The target is a Pseudomonadota 2-amino-4-hydroxy-6-hydroxymethyldihydropteridine pyrophosphokinase, an enzyme of folate synthesis. The site is a helical surface with neighboring loops.

Target sequence: MRQVAVSIGSNIDREHNVRTAVRALRTRFDGVSCSPIYRSEAVGFDGPHFFNLVAAFMSELSVLELLAGLREIESRQGRARAGNSFHSRPIDIDLLLFGDEVLYGQGLDVPRGEILDHAHVLKPLSVVLPAGRHPISGESYADLWSQVAAKSTALLEEIELSLE

Starting 65-residue minibinder: SPEEEKERIYRKIRRILGPNLPVSREFVENYSIEELETILDVALELRDNARRGRGRRYRRYRRRR

Backbone model:
């Protein structure tokens, strides 16, 4: 069993797409815990703001099986895998953590660099796994958030949305 | 036969990933052909990323006018 965390993001039909993705995760995996949803700006282009959250769960799957499962969820929801939609995507589900493993040499950004680079990843991760420790730095996600909170909190707005 | 097709896909996955990522024979038993093809697509992406020395970074940023 490994602690898995994934980021979920959407900037088109955001409430629907985030809910649909969370329901799909809960159907496929047991014991999925979700952070609050945060609204953030689209990074690198003009577009609707994103809804972002982190989901965490335990899994016995290999990383390959896990990635394939996440892709299946994105595919069923979007149906537009081959497209180059630079402004909007129905749903993005990115693997953040796969236990304590560091997989950079295998073509995987795990632990994902966005954890340390983007408040819209770190904040929700710090809420759902506050005592979890980054596999490289060894610091808890709560501590990592506290180090950047003063400069970063204004970038995020918590959104009230039921993820039942 | 479906079982021969699953075995063929599994062998491709294993050849692409080699010893670096564990790929168990349970893939053949636990998955449909369509699921195994998705797993193969992921394996190909990982190989392509590794050849470029990069993790996943294709969330593109573009300037609008």
């Amino acid at each position: 069993m490994r602690q898995v965390a994934v980021s979920i993001g959407s900037n088109i039909d955001r409430e629907h797409n985030v809910r649909t993705a969370v329901r799909a995760l809960r159907t496929r995996f047991d014991g999925v815990s979700c952070s609050p949803i945060y609204r953030s700006e689209a990074v690198g282009f003009d577009g609707p703001h994103f809804f972002n959250l982190v989901a965490a769960f335990m899994s016995e799957l290999s990383v390959l099986e896990l990635l394939a499962g996440l892709r299946e969820i994105e595919s069923r929801q979007g149906r537009a895998r081959a497209g180059n939609s630079f402004h909007s995507r129905p749903i993005d589900i990115d693997l953040l953590l796969f236990g304590d493993e560091v997989l950079y040499g295998q073509g995987l950004d795990v632990p994902r660099g966005e954890i340390l680079d983007h408040a819209h990843v770190l904040k929700p991760l710090s809420v759902v796994l506050p005592a979890g420790r980054h596999p490289i730095s060894g610091e808890s996600y709560a501590d990592l958030w506290s180090q950047v909170a003063a400069k970063s909190t204004a970038l995020l707005e918590e959104i009230e949305l039921s993820l039942e | 036969s479906p079982e021969e097709e699953k075995e063929r896909i599994y062998r491709k996955i294993r050849r692409i990933l080699g010893p670096n990522l564990p790929v168990s024979r349970e893939f053949v038993e636990n998955y449909s052909i369509e699921e195994l093809e998705t797993i193969l697509d992921v394996a190909l992406e990982l190989r392509d990323n590794a050849r470029r020395g990069r993790g996943r970074r294709y969330r593109r940023y573009r300037r609008r006018r």

On the target, Leu64, Leu67 and Ala68 form a hydrophobic patch bordered by Glu65, Arg71 and Glu72, and a nearby loop runs from Tyr104 to Asp109. Every structure here is modeled, and every binding outcome is a prediction from that model, not a measurement. Each round mutates the binder, starting from the best design so far.

## Round 1: L21N, V23I, R54L, R56Y

Binder Leu21, Val23 and Arg54 only graze the target, while Arg56 forms a salt bridge with target Asp94. Is changing all four a good idea or a bad idea for binding?

A good idea: predicted affinity rises, and we keep all four. In a shifted pose, binder Ile23 packs on target Leu64 and binder Tyr56 on target Tyr104, while Asn21 and Leu54 make no lasting contact. Added hydrophobic packing may outweigh the lost salt bridge, but we cannot credit any single mutation.

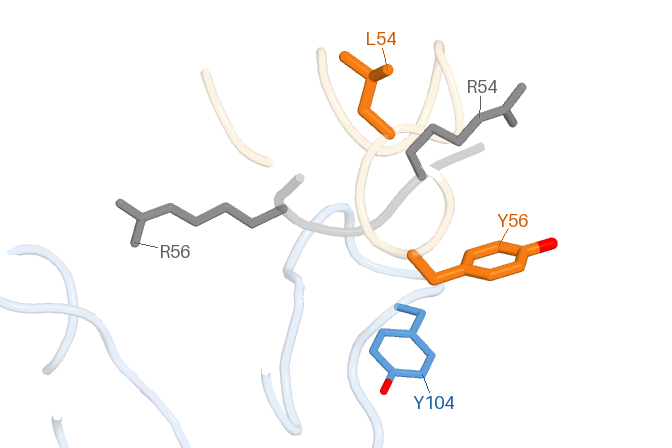
R56Y and R54L near target Tyr104, with the old binder overlaid on the new pose, old side chains gray, new ones orange and target residues blue. Only one of the repeated predictions is pictured each time, with dashes for its possible hydrogen bonds; some don't hold up in repeat predictions, and the text doesn't count them.

## Round 2: Y56F

Binder Tyr56 rests against target Tyr104. A basic question: what does removing its hydroxyl do to affinity?

It leaves predicted affinity about where it was, so Tyr56 stays. Phenylalanine packs on the same target residue, suggesting that the ring is enough for this contact.

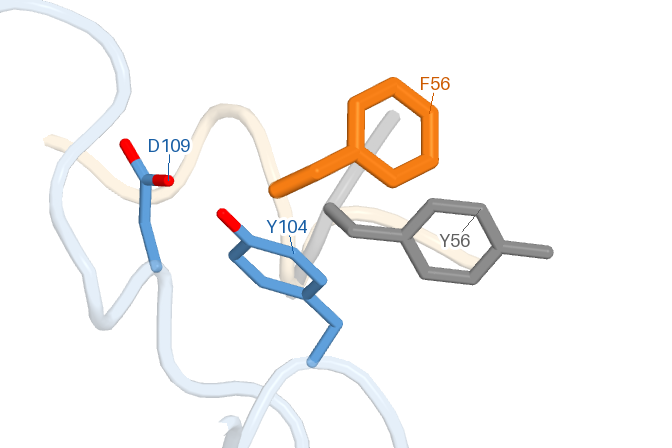
Y56F with target Tyr104 and Asp109.

## Round 3: I39A, L44K, R59Y, R63K

Binder Ile39 packs on target Leu64 and Ala68, and binder Arg59 brushes target Asp109 and Asp117. The binder's Leu44 and Arg63 have no stable contacts. With these mutations, would you call it a stronger or weaker binder?

Neither; it is predicted to be comparable, and we keep none. Ala39 scarcely reaches the patch, and the other new side chains find no steady partner. As the pose moves, binder Tyr31 lets go of target Glu65 and binder Ser24 hydrogen-bonds to it instead, perhaps offsetting the losses.

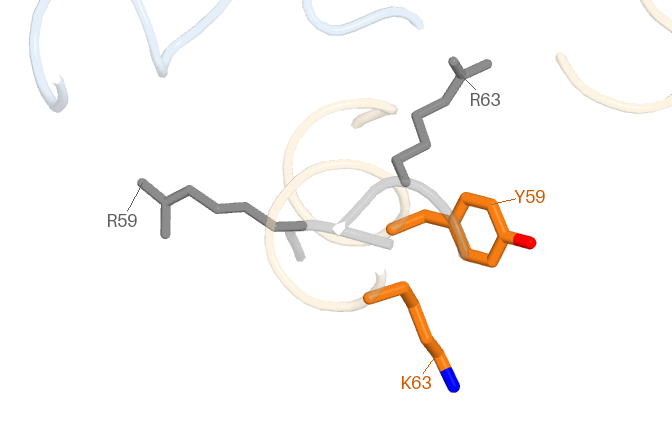
R63K and R59Y, with the old binder overlaid on the new pose and no target residue near enough to draw.

## Round 4: R60K

Binder Arg60, in the tail, lightly touches target Asp109. What is lysine here likely to do to binding?

Likely nothing, the model says, and Arg60 stays. Lys60 merely skims target Arg89, Asp92, Arg112 and Glu114. Keeping the charge at such a loose contact probably changes little.

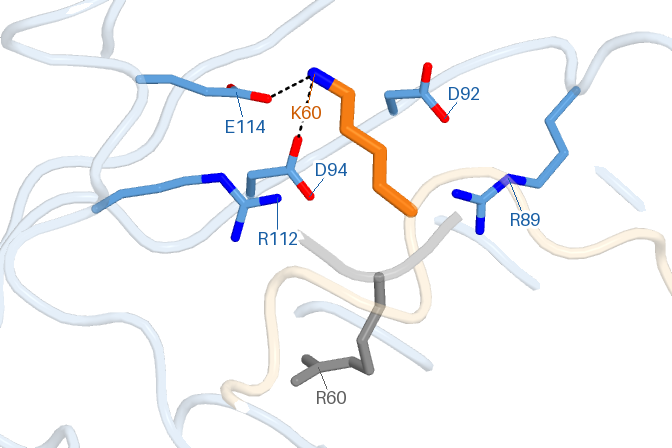
R60K with target Arg89, Asp92, Asp94, Arg112 and Glu114, the old binder overlaid on the new pose.

## Round 5: I13R, L46F

Binder Ile13, in the first helix, has no regular target contact; binder Leu46, in the third, packs on target Leu67 and Leu108. Good idea or bad idea to replace both?

Bad idea; predicted binding drops sharply, and the pair is discarded. The model finds no reliable pose, so we cannot read new contacts. Phenylalanine may be too bulky between the target leucines, or arginine may disturb the binder's own core.

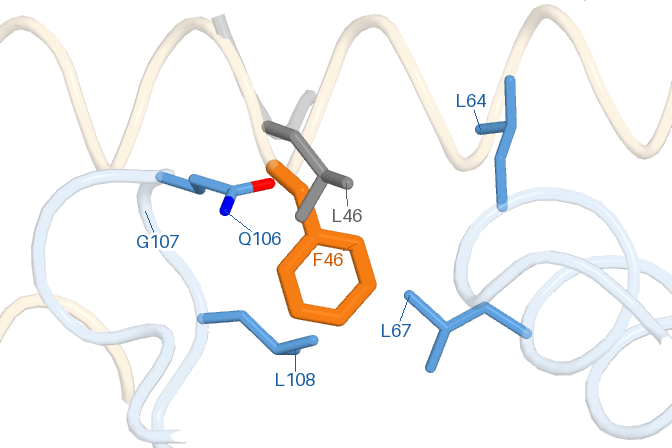
L46F overlaid on the earlier pose, with target Leu64, Leu67, Gln106, Gly107 and Leu108.

## Round 6: Y31M

Binder Tyr31, in a loop, both packs against target Glu65 and hydrogen-bonds to it. What does methionine do to affinity?

It greatly reduces predicted affinity and leaves the pose uncertain, so Tyr31 stays. Methionine lacks both the ring and the hydroxyl. Since round 3 tolerated losing these contacts, tyrosine may also support the binder's shape, or its hydrogen bond may need a substitute.

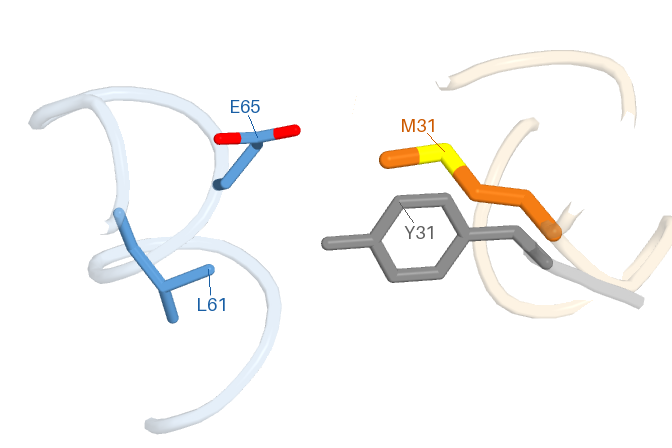
Y31M with target Leu61 and Glu65.

## Round 7: R62M

Binder Arg62 just brushes target Arg89. Would methionine make a stronger or weaker binder?

Neither; the prediction is much as before, and Arg62 remains. Met62 has no consistent target contact, so this tail position probably contributes little either way.

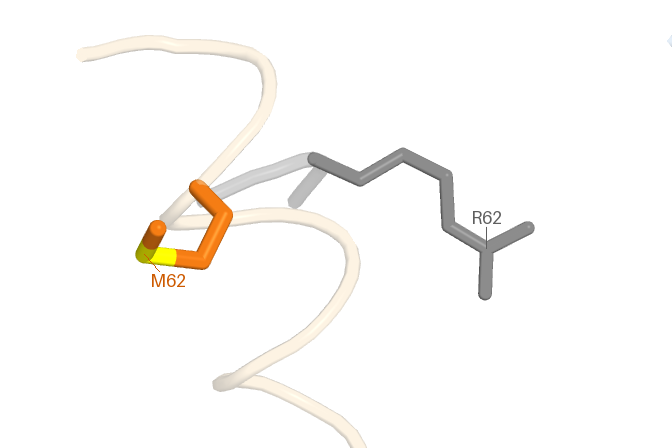
R62M, with the old binder overlaid on the new pose and no target residue within drawing range.

## Round 8: L17F, D41H

Binder Leu17 packs on target Leu64, and binder Asp41 lies at the edge of contact with target Arg71. What is this pair likely to do to binding?

Likely diminish it a great deal, according to the model, so both are dropped. No dependable pose emerges. A rigid ring might crowd target Leu64, and histidine removes a negative charge near target Arg71, but we cannot separate the effects.

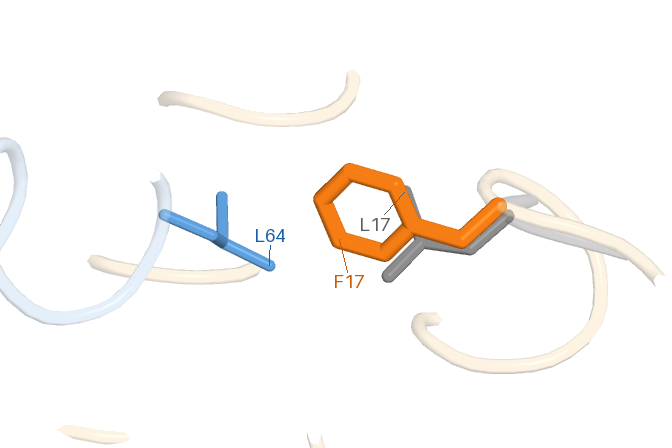
L17F overlaid on the earlier pose, with target Leu64.

## Round 9: F27K, A50K

Binder Phe27 packs on target Glu65, and binder Ala50 on target Gln106. Are two lysines a good idea or a bad one?

A good one: predicted affinity rises substantially, and both carry forward. Binder Lys27 still packs on target Glu65 and adds a salt bridge, while binder Lys50 maintains the contact with target Gln106. Pairing an acid with a positive charge is a plausible explanation, though the mutations arrive together and the pose shifts.

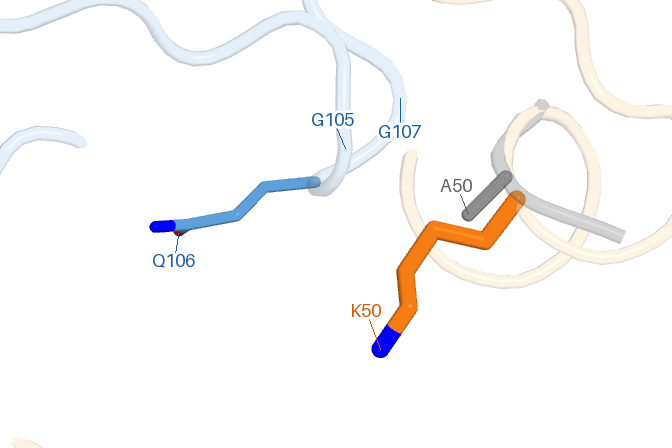
A50K with target Gly105, Gln106 and Gly107.

## Round 10: E35Y

Binder Glu35 forms a salt bridge with target Arg28 and packs against target Glu72, which shares its charge. What, then, does tyrosine do to affinity?

It raises predicted affinity, and Tyr35 joins the best design so far. It packs on target Glu65, Ala68 and Glu72 and hydrogen-bonds to the backbone of that Glu65. Broader packing and relief from repulsion probably more than repay the lost salt bridge.

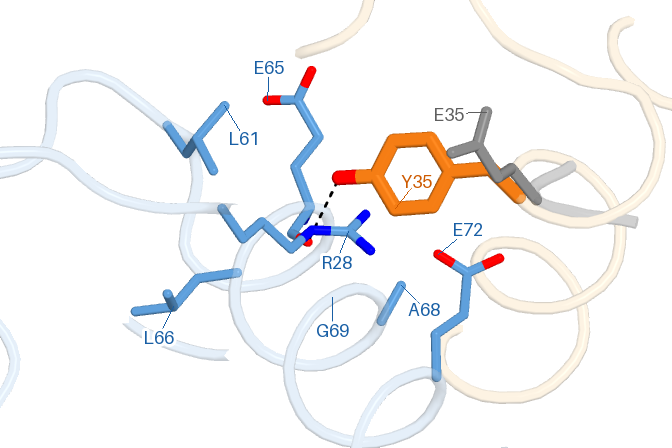
E35Y with target Arg28, Glu65, Ala68 and Glu72 among the surrounding residues.

## Round 11: L46I, R57E

Binder Leu46 now packs on target Leu108, and binder Arg57 makes salt bridges with target Asp109 and Asp117. Is the double mutant stronger or weaker?

Neither; its predicted binding is comparable, so we leave both behind. Binder Ile46 preserves the packing, as suits a side chain of similar size. Binder Glu57 loses the salt bridges, and the contacts do not explain why that costs so little.

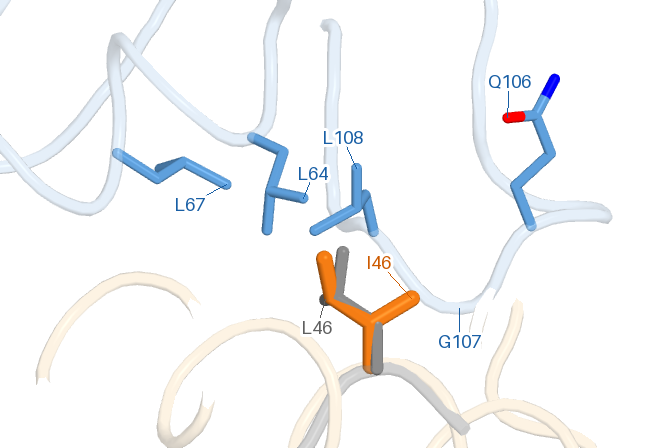
L46I with target Leu64, Leu67, Gln106, Gly107 and Leu108.

## Round 12: E45Y

Binder Glu45 forms a salt bridge with target Arg71. What is tyrosine likely to do to binding?

Likely nothing, by this prediction, and Glu45 stays. Binder Tyr45 hardly meets the arginine, so the bridge appears dispensable, perhaps because water competes for both charges.

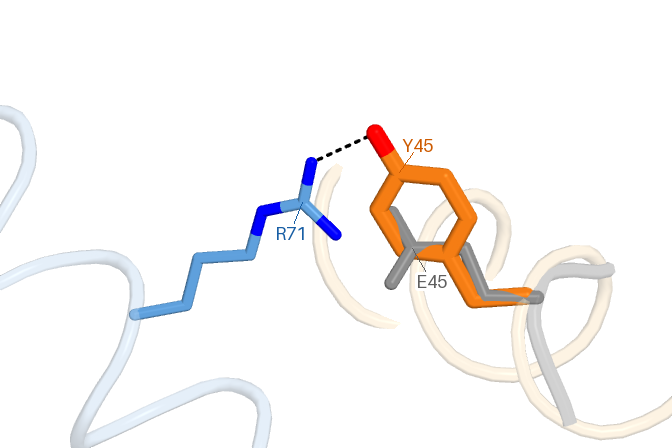
E45Y with target Arg71.

## Round 13: Y35E, I39A, Y61P, R63K

Binder Tyr35 lies across target Glu65, Ala68 and Glu72, and binder Ile39 against target Leu64 and Ala68. The binder's Tyr61 and Arg63 have no settled contacts. Good idea or bad idea?

Bad idea; predicted binding falls steeply, and nothing is kept. Binder Glu35 regains its bridge to target Arg28 but gives up the ring's contacts, and Ala39 nearly loses touch. In the tail, Pro61 makes a backbone hydrogen bond to target Arg89, and Lys63 packs on target His87. Round 10 makes losing Tyr35 a likely contributor, perhaps compounded by shrinking Ile39.

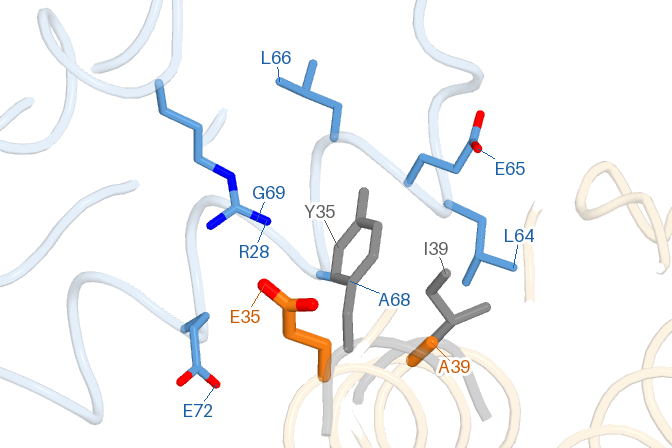
Y35E and I39A with target Arg28, Leu64, Glu65, Ala68 and Glu72 among their neighbors.

## Round 14: E45N, N49H, K50D, R65Q

Binder Glu45 pairs with target Arg71, binder Asn49 hydrogen-bonds to the backbone of target Gly107, and binder Lys50 packs on target Gln106. Binder Arg65 has no steady partner. What does this set do to affinity?

It reduces predicted affinity, so we discard it. Binder Asn45 only grazes target Arg71, His49 trades its predecessor's hydrogen bond for packing on target Gln106, and Asp50 and Gln65 make no lasting contact. Since round 12 tolerated losing the salt bridge, a looser hold on the target loop is the likelier cause, though no mutation is isolated.

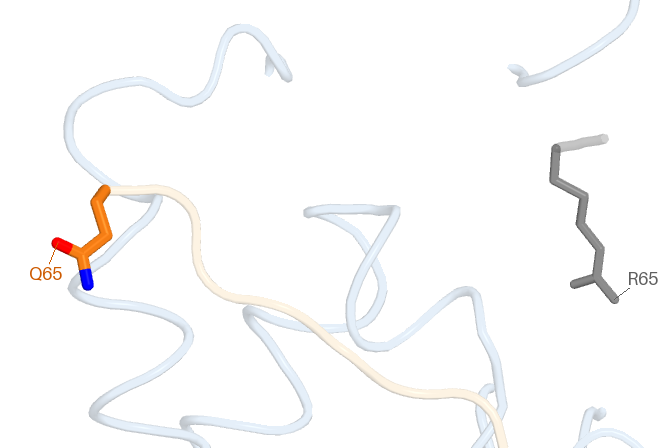
R65Q, with the old binder overlaid on the new pose and no target residue close enough to show.

## Round 15: R14Q

Binder Arg14, in the first helix, makes no persistent target contact. Would glutamine give a stronger or weaker binder?

Neither; the model finds them comparable, and Arg14 stays. Gln14 also lacks a partner, which probably explains the indifference.

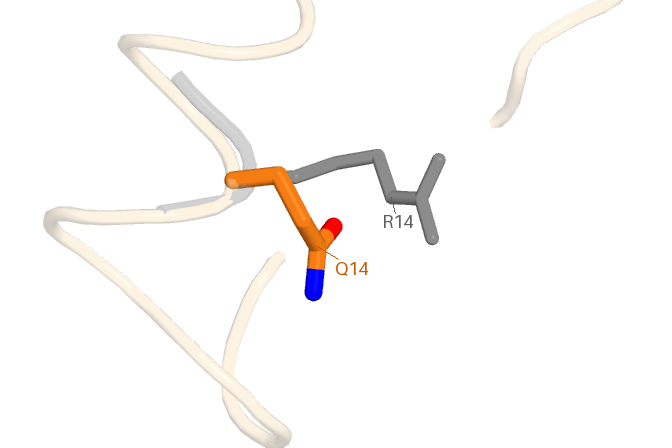
R14Q, with no target residue near enough to draw.

## Round 16: V42I

Binder Val42 sits against target Leu64, Leu67, Ala68 and Arg71. What is an extra carbon likely to do to binding?

Likely nothing, as modeled, so we retain Val42. Binder Ile42 touches the same residues, but binder Ile39 loses its packing on target Leu64 and Ala68. The extra bulk may simply displace a neighbor's contacts.

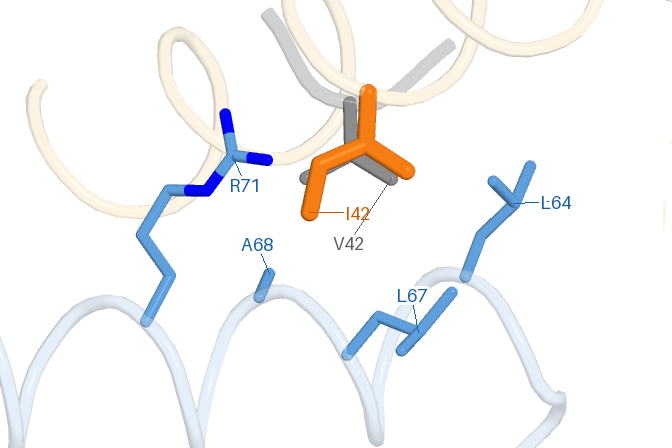
V42I with target Leu64, Leu67, Ala68 and Arg71.

## What the target favors

The best design overall comes from round 10 and carries L21N, V23I, F27K, E35Y, A50K, R54L and R56Y. It is predicted to bind far better than the start, with a confidently modeled interface.

Final sequence: SPEEEKERIYRKIRRILGPNNPISREKVENYSIEYLETILDVALELRDNKRRGLGYRYRRYRRRR

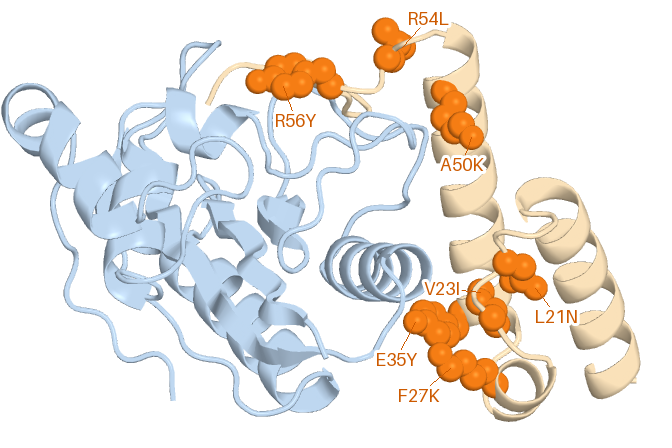
The final complex, with the target pale blue, the binder pale orange and side chains changed from the start as orange spheres.

The predictions favor modest aliphatic side chains on the target's hydrophobic surface. Binder Leu17, Ile39, Val42 and Ala43 cover the patch around target Leu64, and binder Leu46 meets target Leu108. Isoleucine is tolerated at binder positions 42 and 46, whereas phenylalanine at 17 or 46 warrants caution, although each was tried only alongside another mutation.

Around target Glu65, the predictions favor a positive charge at binder position 27 and tyrosines at 31 and 35, which combine packing with hydrogen bonding. The tyrosines have the clearest support, since each was tested alone. At the target loop, they favor keeping a hydrogen-bonding side chain such as binder Asn49 against the backbone of Gly107, with binder Lys50 beside Gln106.

The salt bridges of binder Glu45 and Arg57 appear optional, and swaps at binder positions 14, 60 and 62 offer little. Above all, the predictions argue against removing binder Tyr31 or placing an acid at binder position 35, next to target Glu72.